Mutating a minibinder against a DUF493 domain-containing protein

The surface covered by this binder ran from a helix of the target, a DUF493 domain-containing protein, across several strands to the neighbouring loops and the C-terminal tail. It mixed hydrophobic side chains with lysines and serines.

Target sequence, possibly one domain of the full protein: MSKEQNPEAFYTKLKSQLQDTTLWPAEYLYKFIIKSELNKIAEIEAIFNHLGAVIKTKESSNGKYTSVSINVRMKNPDQVIEKYKEVAKKIEGVISL

Starting binder, a helical design of 92 residues: NNEDTEEKIGGISVGAIRLLREIQEILIEMRDTMAKIGDPSAPRVREKVKEEIEDIFLSDDSNKEIVKKLKKLKKRLEKDLKKLKKKLKALQ

Structure prediction before any mutation:
């Protein structure tokens, strides 16, 4: 089994990019792709609901996948990263774009 | 590899997950190169690629076709990155 990808290395690169390119606080757009299951959609929404996020979903016509787009004002890059980690921990099989 | 591995994590092909990570790394490198060139387009490029990935997954294609489309996207981005690096080198 290939285990080449290190998720912490990805988060470190993303944090550096966010620090270098954006003045905080700022709007951030998350896009998540999941297999279409209502419980997964609700779990993602619950992670962001308390932040005043604007959440939109698109489902494929055959119902296989759902895209969840979340616009939310974030205080700093650490907050952005922490939400990516929270989603990955709580929901299996999430593609974070 | 994995034969159970034609594997899926939460219903998503491991092959697709790997390709998406590779695409993200290319996008980061494109952003860094664009910044050095003084090209402000990186946010627009990143958002367009995210929309393309979204469309690939929402297209009702098989997992095999999704992987094929992601490979094509990755190859296009690699060509774009190579062009950006040539442009940067010419400015230095």
């Amino acid at each position: 089994m290939s285990k080449e990808q290190n998720p912490e290395a990805f988060y470190t690169k993303l944090k550096s990019q966010l620090q270098d390119t954006t003045l905080w606080p700022a709007e951030y757009l998350y896009k998540f792709i999941i297999k279409s299951e209502l419980n997964k959609i609700a779990e993602i929404e619950a992670i962001f609901n308390h932040l005043g996020a604007v959440i939109k979903t698109k489902e494929s016509s055959n119902g296989k996948y759902t895209s969840v787009s979340i616009n939310v004002r974030m205080k700093n890059p650490d907050q952005v990263i922490e939400k990516y980690k929270e989603v990955a921990k709580k929901i299996e099989g999430v593609i974070s774009l | 590899n994995n034969e159970d591995t034609e594997e899926k994590i939460g219903g998503i092909s491991v092959g697709a997950i790997r390709l998406l990570r590779e695409i993200q790394e290319i996008l980061i490198e494109m952003r860094d190169t664009m910044a050095k060139i003084g090209d402000p387009s990186a946010p627009r490029v990143r958002e367009k690629v995210k929309e393309e990935i979204e469309d690939i997954f929402l297209s009702d294609d098989s997992n095999k076709e999704i992987v094929k489309k992601l490979k094509k996207l990755k190859k296009r981005l690699e060509k774009d990155l190579k062009k950006l690096k040539k442009k940067l080198k010419a400015l230095q």

Every structure and binding outcome described here was computed rather than measured. Each step applied one or two mutations to the best design so far, called the parent. Mutations always refer to the binder.

1. N1W replaced the binder's N-terminal Asn1, which had no lasting contact with the target. The mutation was predicted to be neutral, and the parent stayed. Trp1 found no partner either, so this end of the chain probably lay too far away to matter.

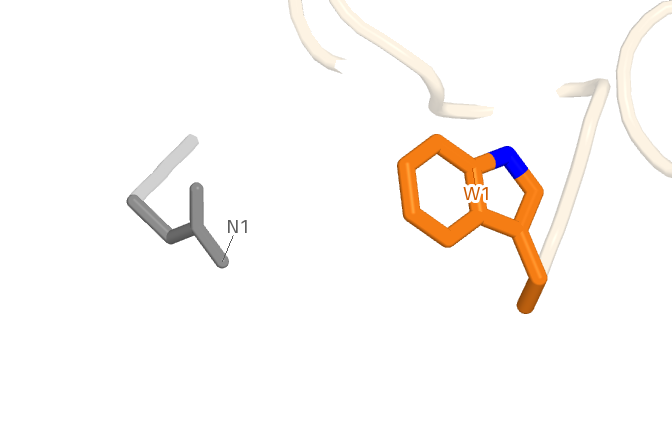
N1W with the old binder overlaid on the new pose, old side chain gray and new one orange; target residues, blue in close-ups, are too distant to appear here. Each close-up shows one of several predicted models, with close polar atoms joined by dashes; the description keeps to bonds found in a majority of the models.

2. I12F enlarged the binder's loop residue Ile12, which rested against target Gly93 and Ile95. Predicted affinity rose, and the variant became the parent. Phe12 kept those contacts and also reached target Ile33, Ile34 and Tyr65. The ring probably helped by spanning the hydrophobic surface between the target's tail and its strands.

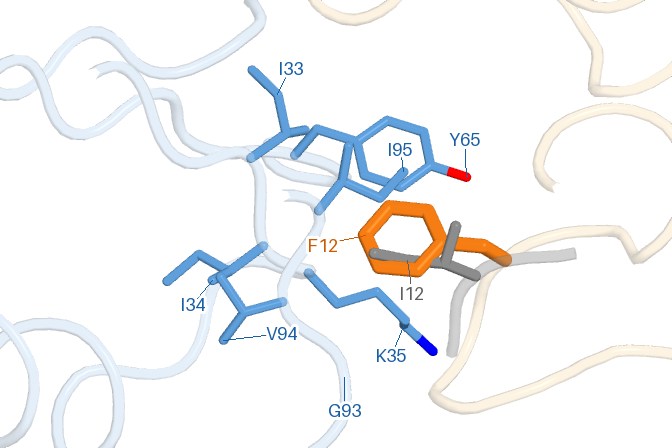
I12F among target Ile33, Ile34, Tyr65, Gly93 and Ile95.

3. E54K reversed the charge of Glu54 in binder helix 2, which formed a salt bridge with target Lys31, hydrogen-bonded to Ser67 and touched Ile33. Predicted binding was greatly reduced, and the mutation was dropped. The variant could not be placed reliably on the target, leaving its contacts unknown. A likely cause was that attraction to target Lys31 had turned into repulsion.

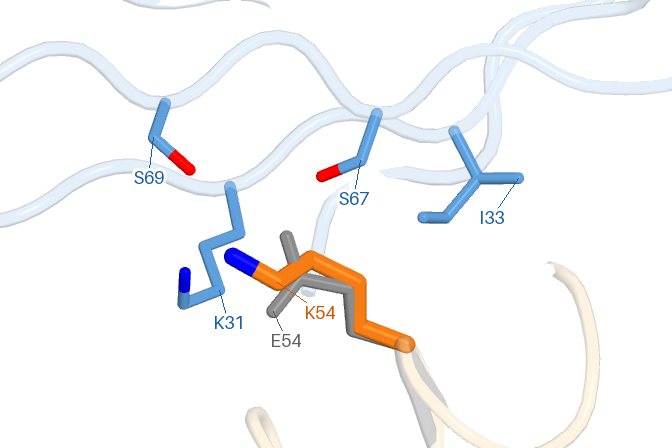
E54K overlaid on the parent's pose, with target Lys31, Ile33, Ser67 and Ser69.

4. G11W/L20M changed the binder's loop residue Gly11, which grazed target Lys35 and Tyr65, and Leu20 in helix 1, which lay on target Ile95. The variant was expected to be a weaker binder and was set aside. Trp11 pressed against target Ile34, Lys35 and Tyr65, while Met20 reached Ile95 and Leu97. These added contacts did not explain the result. Losing glycine's flexibility may have strained the loop, but neither mutation was tested alone.

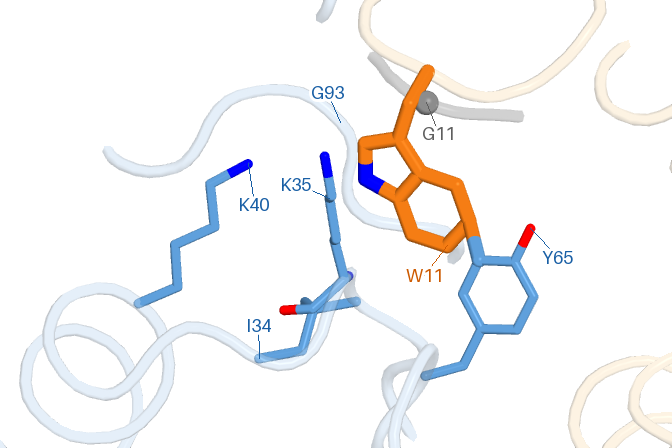
G11W near target Ile34, Lys35, Lys40, Tyr65 and Gly93.

5. E54D/L58E altered two residues of binder helix 2. Glu54 engaged target Lys31, Ile33 and Ser67, and Leu58 sat in a pocket formed by target Lys58, Ser60, Tyr65, Thr66 and Ser67. Predicted affinity fell sharply, so the parent stayed. Asp54 kept the salt bridge and hydrogen bond but lost its packing. Glu58 paired with target Lys58 and made backbone hydrogen bonds to Ser61, yet left most of the pocket. The new polar bonds apparently could not make up for the lost packing.

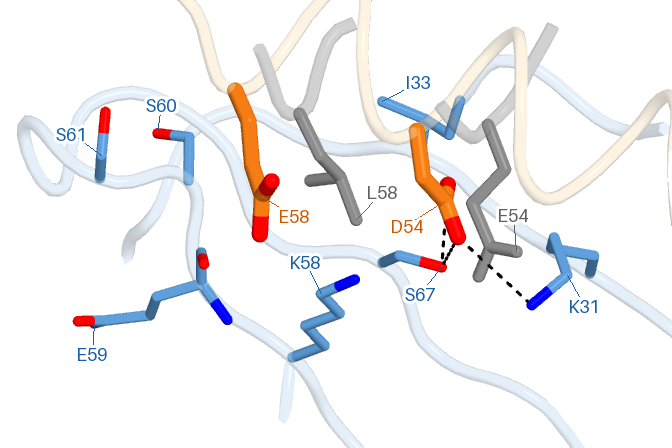
E54D/L58E with target Lys31, Ile33, Lys58, Ser60, Ser61 and Ser67.

6. I28V/E47K trimmed Ile28 in binder helix 1, which touched target Lys13, and reversed the charge of Glu47 in helix 2, which brushed target Leu29. Predicted binding was essentially unchanged, and neither mutation was kept. Val28 still met target Lys13 and bonded through its backbone to Gln17, while Lys47 had no regular partner. Both changes seemed to disturb little of importance.

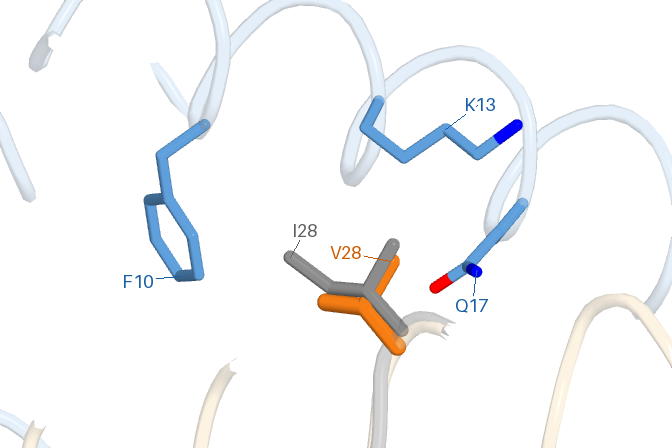
I28V beside target Phe10, Lys13 and Gln17.

7. F57V removed the ring of Phe57 in binder helix 2, which covered target Ile33, Tyr65 and Ile95. This was predicted to be deleterious and was not carried forward. Val57 reached only target Ile33, and the binder shifted on the surface. Valine was probably too small to cover this hydrophobic patch, and it also suits a helix less well.

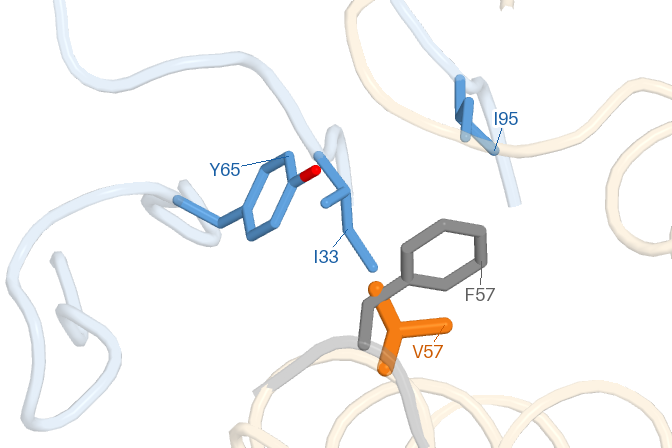
F57V facing target Ile33, Tyr65 and Ile95.

8. L58Y/D60A replaced binder Leu58, in its pocket by target Tyr65, and the loop residue Asp60, which hydrogen-bonded to target Ser61 and Asn62. The result was expected to be a much weaker binder and was discarded. No dependable model of the complex emerged. Tyrosine may have crowded the pocket, and alanine's side chain cannot form hydrogen bonds, but the two effects could not be separated.

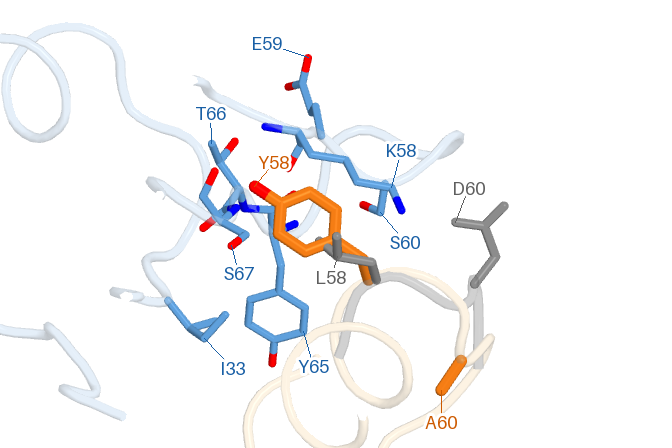
L58Y/D60A overlaid on the parent's pose, with target Ile33, Lys58, Ser60, Tyr65 and Ser67.

9. I53F/L58H put rings into binder helix 2 at Ile53, which leaned on target Leu97, and at the pocket residue Leu58. Predicted affinity fell steeply, and the parent was retained. Phe53 still met target Leu97, and His58 lined the pocket and bonded to the backbone of target Lys58 and Ser60, while the binder's position changed. The contacts alone did not account for the drop. Burying a polar ring could have been costly, as could the extra bulk at position 53.

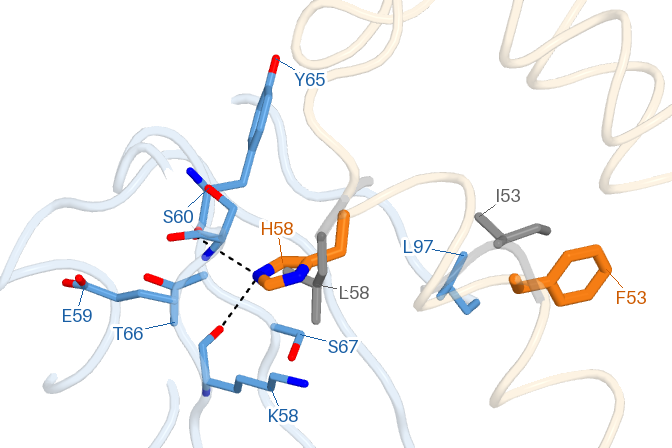
I53F/L58H with target Lys58, Ser60, Tyr65, Ser67 and Leu97.

10. I53L exchanged binder Ile53, against target Leu97, for its isomer. Predicted binding was greatly improved, making this the new parent. Leu53 touched the same residue, but the binder settled differently. Its Ile17 now met target Ile95, its Leu20 moved from target Ile95 to Leu97, and its Arg21 reached target Phe10. Leucine branches farther from the backbone and favors helices, which may have let both helices sit better around the target's tail.

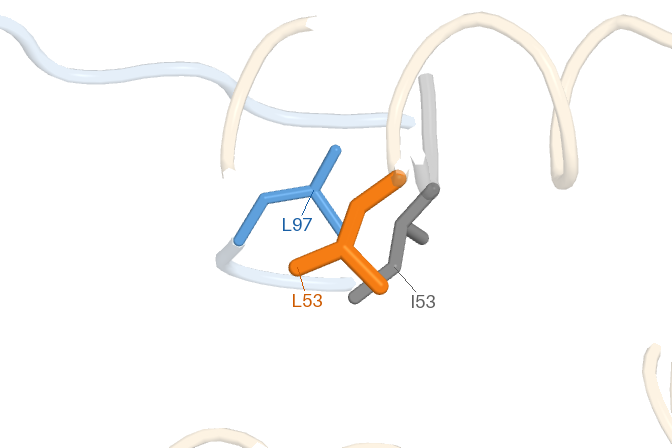
I53L next to target Leu97.

11. E25R/L58S changed Glu25 in binder helix 1, which touched target Phe10 and formed a salt bridge with Lys13, together with binder Leu58, whose pocket now included target Ile33. The pair was predicted to be strongly deleterious and was rejected. Arg25 held no stable contact, and Ser58 only skimmed target Ile33, Ser60 and Ser67. The broken salt bridge and the nearly empty pocket could both have contributed.

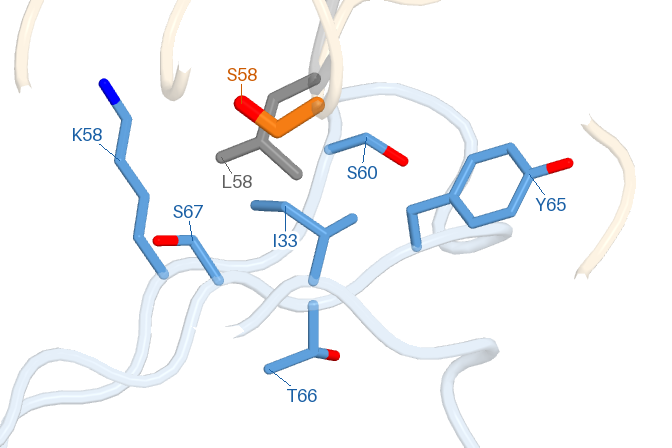
L58S among target Ile33, Lys58, Ser60, Tyr65, Thr66 and Ser67.

12. K50R/E54L involved two residues a turn apart in binder helix 2. Lys50 hydrogen-bonded to target Tyr84 and the Leu29 backbone and lay along Lys31 and Leu97, while Glu54 bonded to target Lys31, Ser67 and Ser69. Predicted affinity fell, and the parent stayed. Arg50 bonded to the backbone of target Leu29 and Leu97, and Leu54 rested on target Ile33, Ser67 and Leu97. Hydrophobic contact was plausibly an incomplete substitute for glutamate's polar bonds, although the arginine may also have played a part.

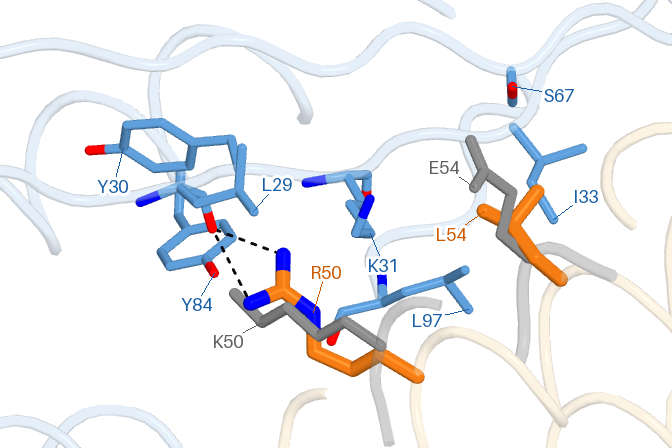
K50R/E54L with target Leu29, Lys31, Ile33, Ser67, Tyr84 and Leu97.

13. E47N took the charge off binder Glu47, which in this parent lay against target Leu29. Predicted affinity held about level, and the mutation was not adopted. Asn47 made the same contact, suggesting that charge mattered little here, in line with the lysine in step 6.

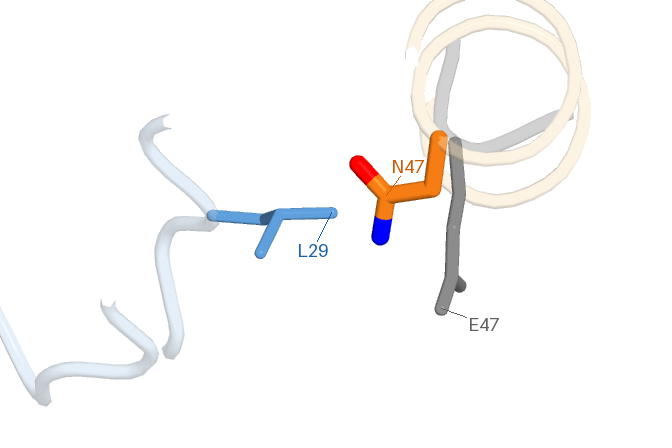
E47N beside target Leu29.

14. L58F changed only binder Leu58, surrounded by target Ile33, Lys58, Ser60, Tyr65, Thr66 and Ser67. The variant was expected to be a far weaker binder, so leucine remained. Phe58 kept all those neighbours and added target Glu59. However, binder Glu54 lost its packing on target Lys31 and its bond to Ser69, and binder Asp55 lost its salt bridge to target Lys58. The ring was probably too bulky to fit without disturbing the adjacent polar contacts.

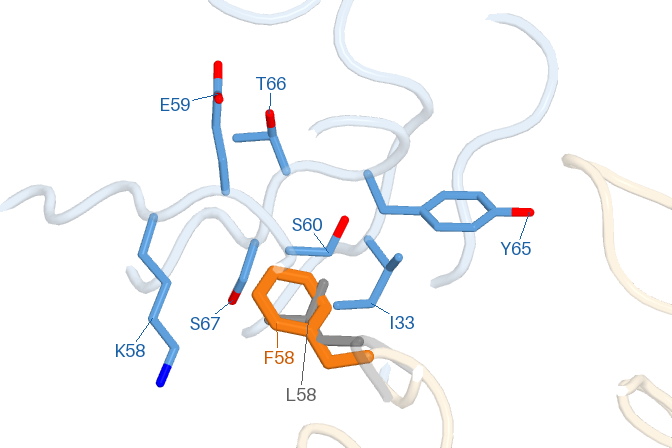
L58F among target Ile33, Lys58, Glu59, Ser60, Tyr65 and Ser67.

15. D32K/R46T replaced Asp32 in binder helix 1, which sat near the similarly charged target Asp20, and Arg46 in helix 2, which made only glancing contact with target Gln17 and Tyr28. The combination was predicted to be beneficial, and both mutations passed into the parent. Lys32 lay against target Gln17, Thr46 had no consistent contact, and binder Lys50 gained packing on target Leu29. Relief of charge repulsion was a reasonable explanation, though neither mutation was isolated.

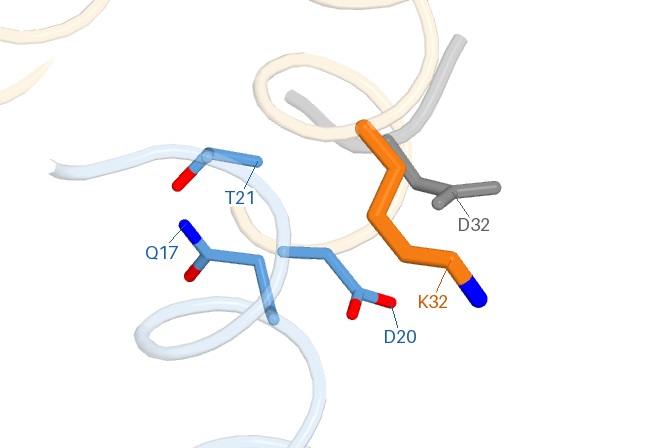
D32K near target Gln17, Asp20 and Thr21.

16. E54D/F57I shortened binder Glu54, bonded to target Lys31, Ser67 and Ser69, and binder Phe57, now resting on target Ile33 and Leu97. Predicted binding was severely reduced, and both mutations were dropped. Asp54 held on to target Lys31 and Ser67 but missed Ser69, and Ile57 touched only target Ile33, which binder Leu58 no longer reached. As steps 5 and 7 had suggested, both positions seemed to need their full reach.

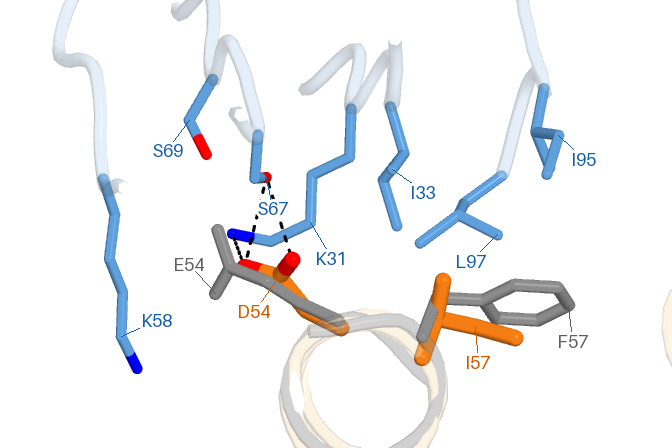
E54D/F57I with target Lys31, Ile33, Ser67, Ser69 and Leu97.

17. R31Q/E51K changed Arg31 in binder helix 1, which touched and hydrogen-bonded to target Gln17, and Glu51 in helix 2, which scarcely reached target Lys31. Together they were predicted to be neutral, leaving the parent in place. Gln31 stayed against target Gln17 without the hydrogen bond, and Lys51 remained on the fringe. The lost bond was perhaps minor, or was offset by a new one from binder Lys50 to target Tyr28.

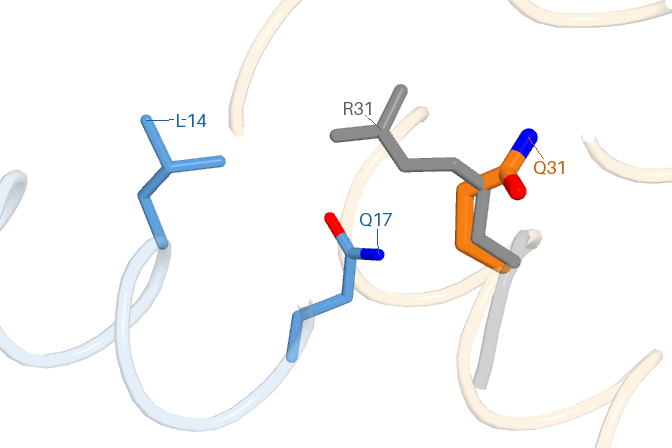
R31Q beside target Leu14 and Gln17.

18. Q24M replaced Gln24 in binder helix 1, which lay on target Phe10 and hydrogen-bonded to the Ser96 backbone. Predicted binding was about the same, and glutamine was retained. Met24 touched target Phe10 and Leu97, so the added hydrophobic contact may have balanced the missing hydrogen bond.

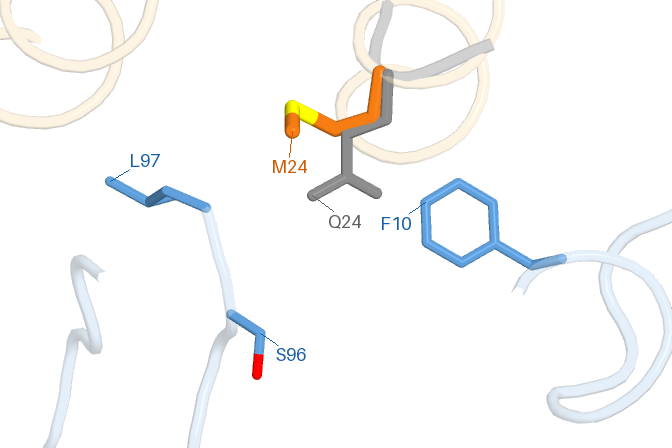
Q24M with target Phe10, Ser96 and Leu97.

The best design of the series came from step 15 and carried I12F/D32K/R46T/I53L. It was expected to be a much stronger binder than the starting design, and its interface was modelled with confidence.

Final sequence: NNEDTEEKIGGFSVGAIRLLREIQEILIEMRKTMAKIGDPSAPRVTEKVKEELEDIFLSDDSNKEIVKKLKKLKKRLEKDLKKLKKKLKALQ

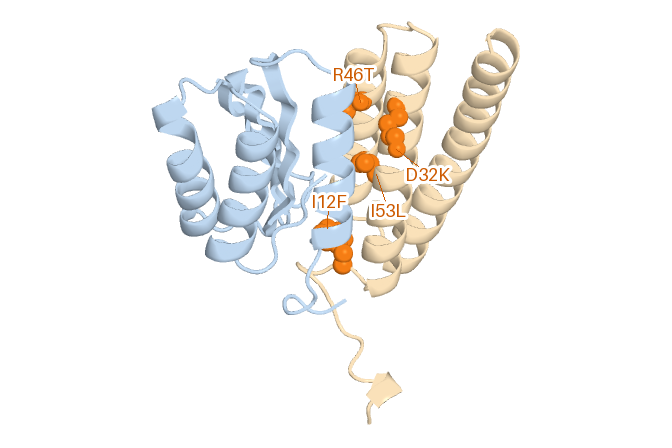
The whole final complex, with the target pale blue, the binder pale orange and side chains that differ from the start as orange spheres.

Against this target, the predictions favored an interface carried mainly by binder helix 2. They preferred leucine at binder position 53 against target Leu97, glutamate at 54 reaching target Lys31, Ser67 and Ser69, phenylalanine at 57 over target Ile33, and leucine at 58 in the pocket beside target Tyr65. Phenylalanine at binder loop position 12 extended the hydrophobic cover across target Ile33, Tyr65 and Ile95. Lysine at binder position 32, in place of an acid near target Asp20, was favored jointly with threonine at 46. The substitutions tried at binder positions 1, 24, 28, 31, 47 and 51 made little predicted difference.

The predictions argued against shrinking binder Phe57, against the G11W/L20M pair, and against reversing the charge of binder Glu54. Shorter or hydrophobic replacements for that glutamate also fared poorly, though only in paired mutations. Every variant that replaced binder Leu58 had much lower predicted affinity, with only phenylalanine tested alone, so a medium-sized aliphatic side chain appeared to suit that pocket best.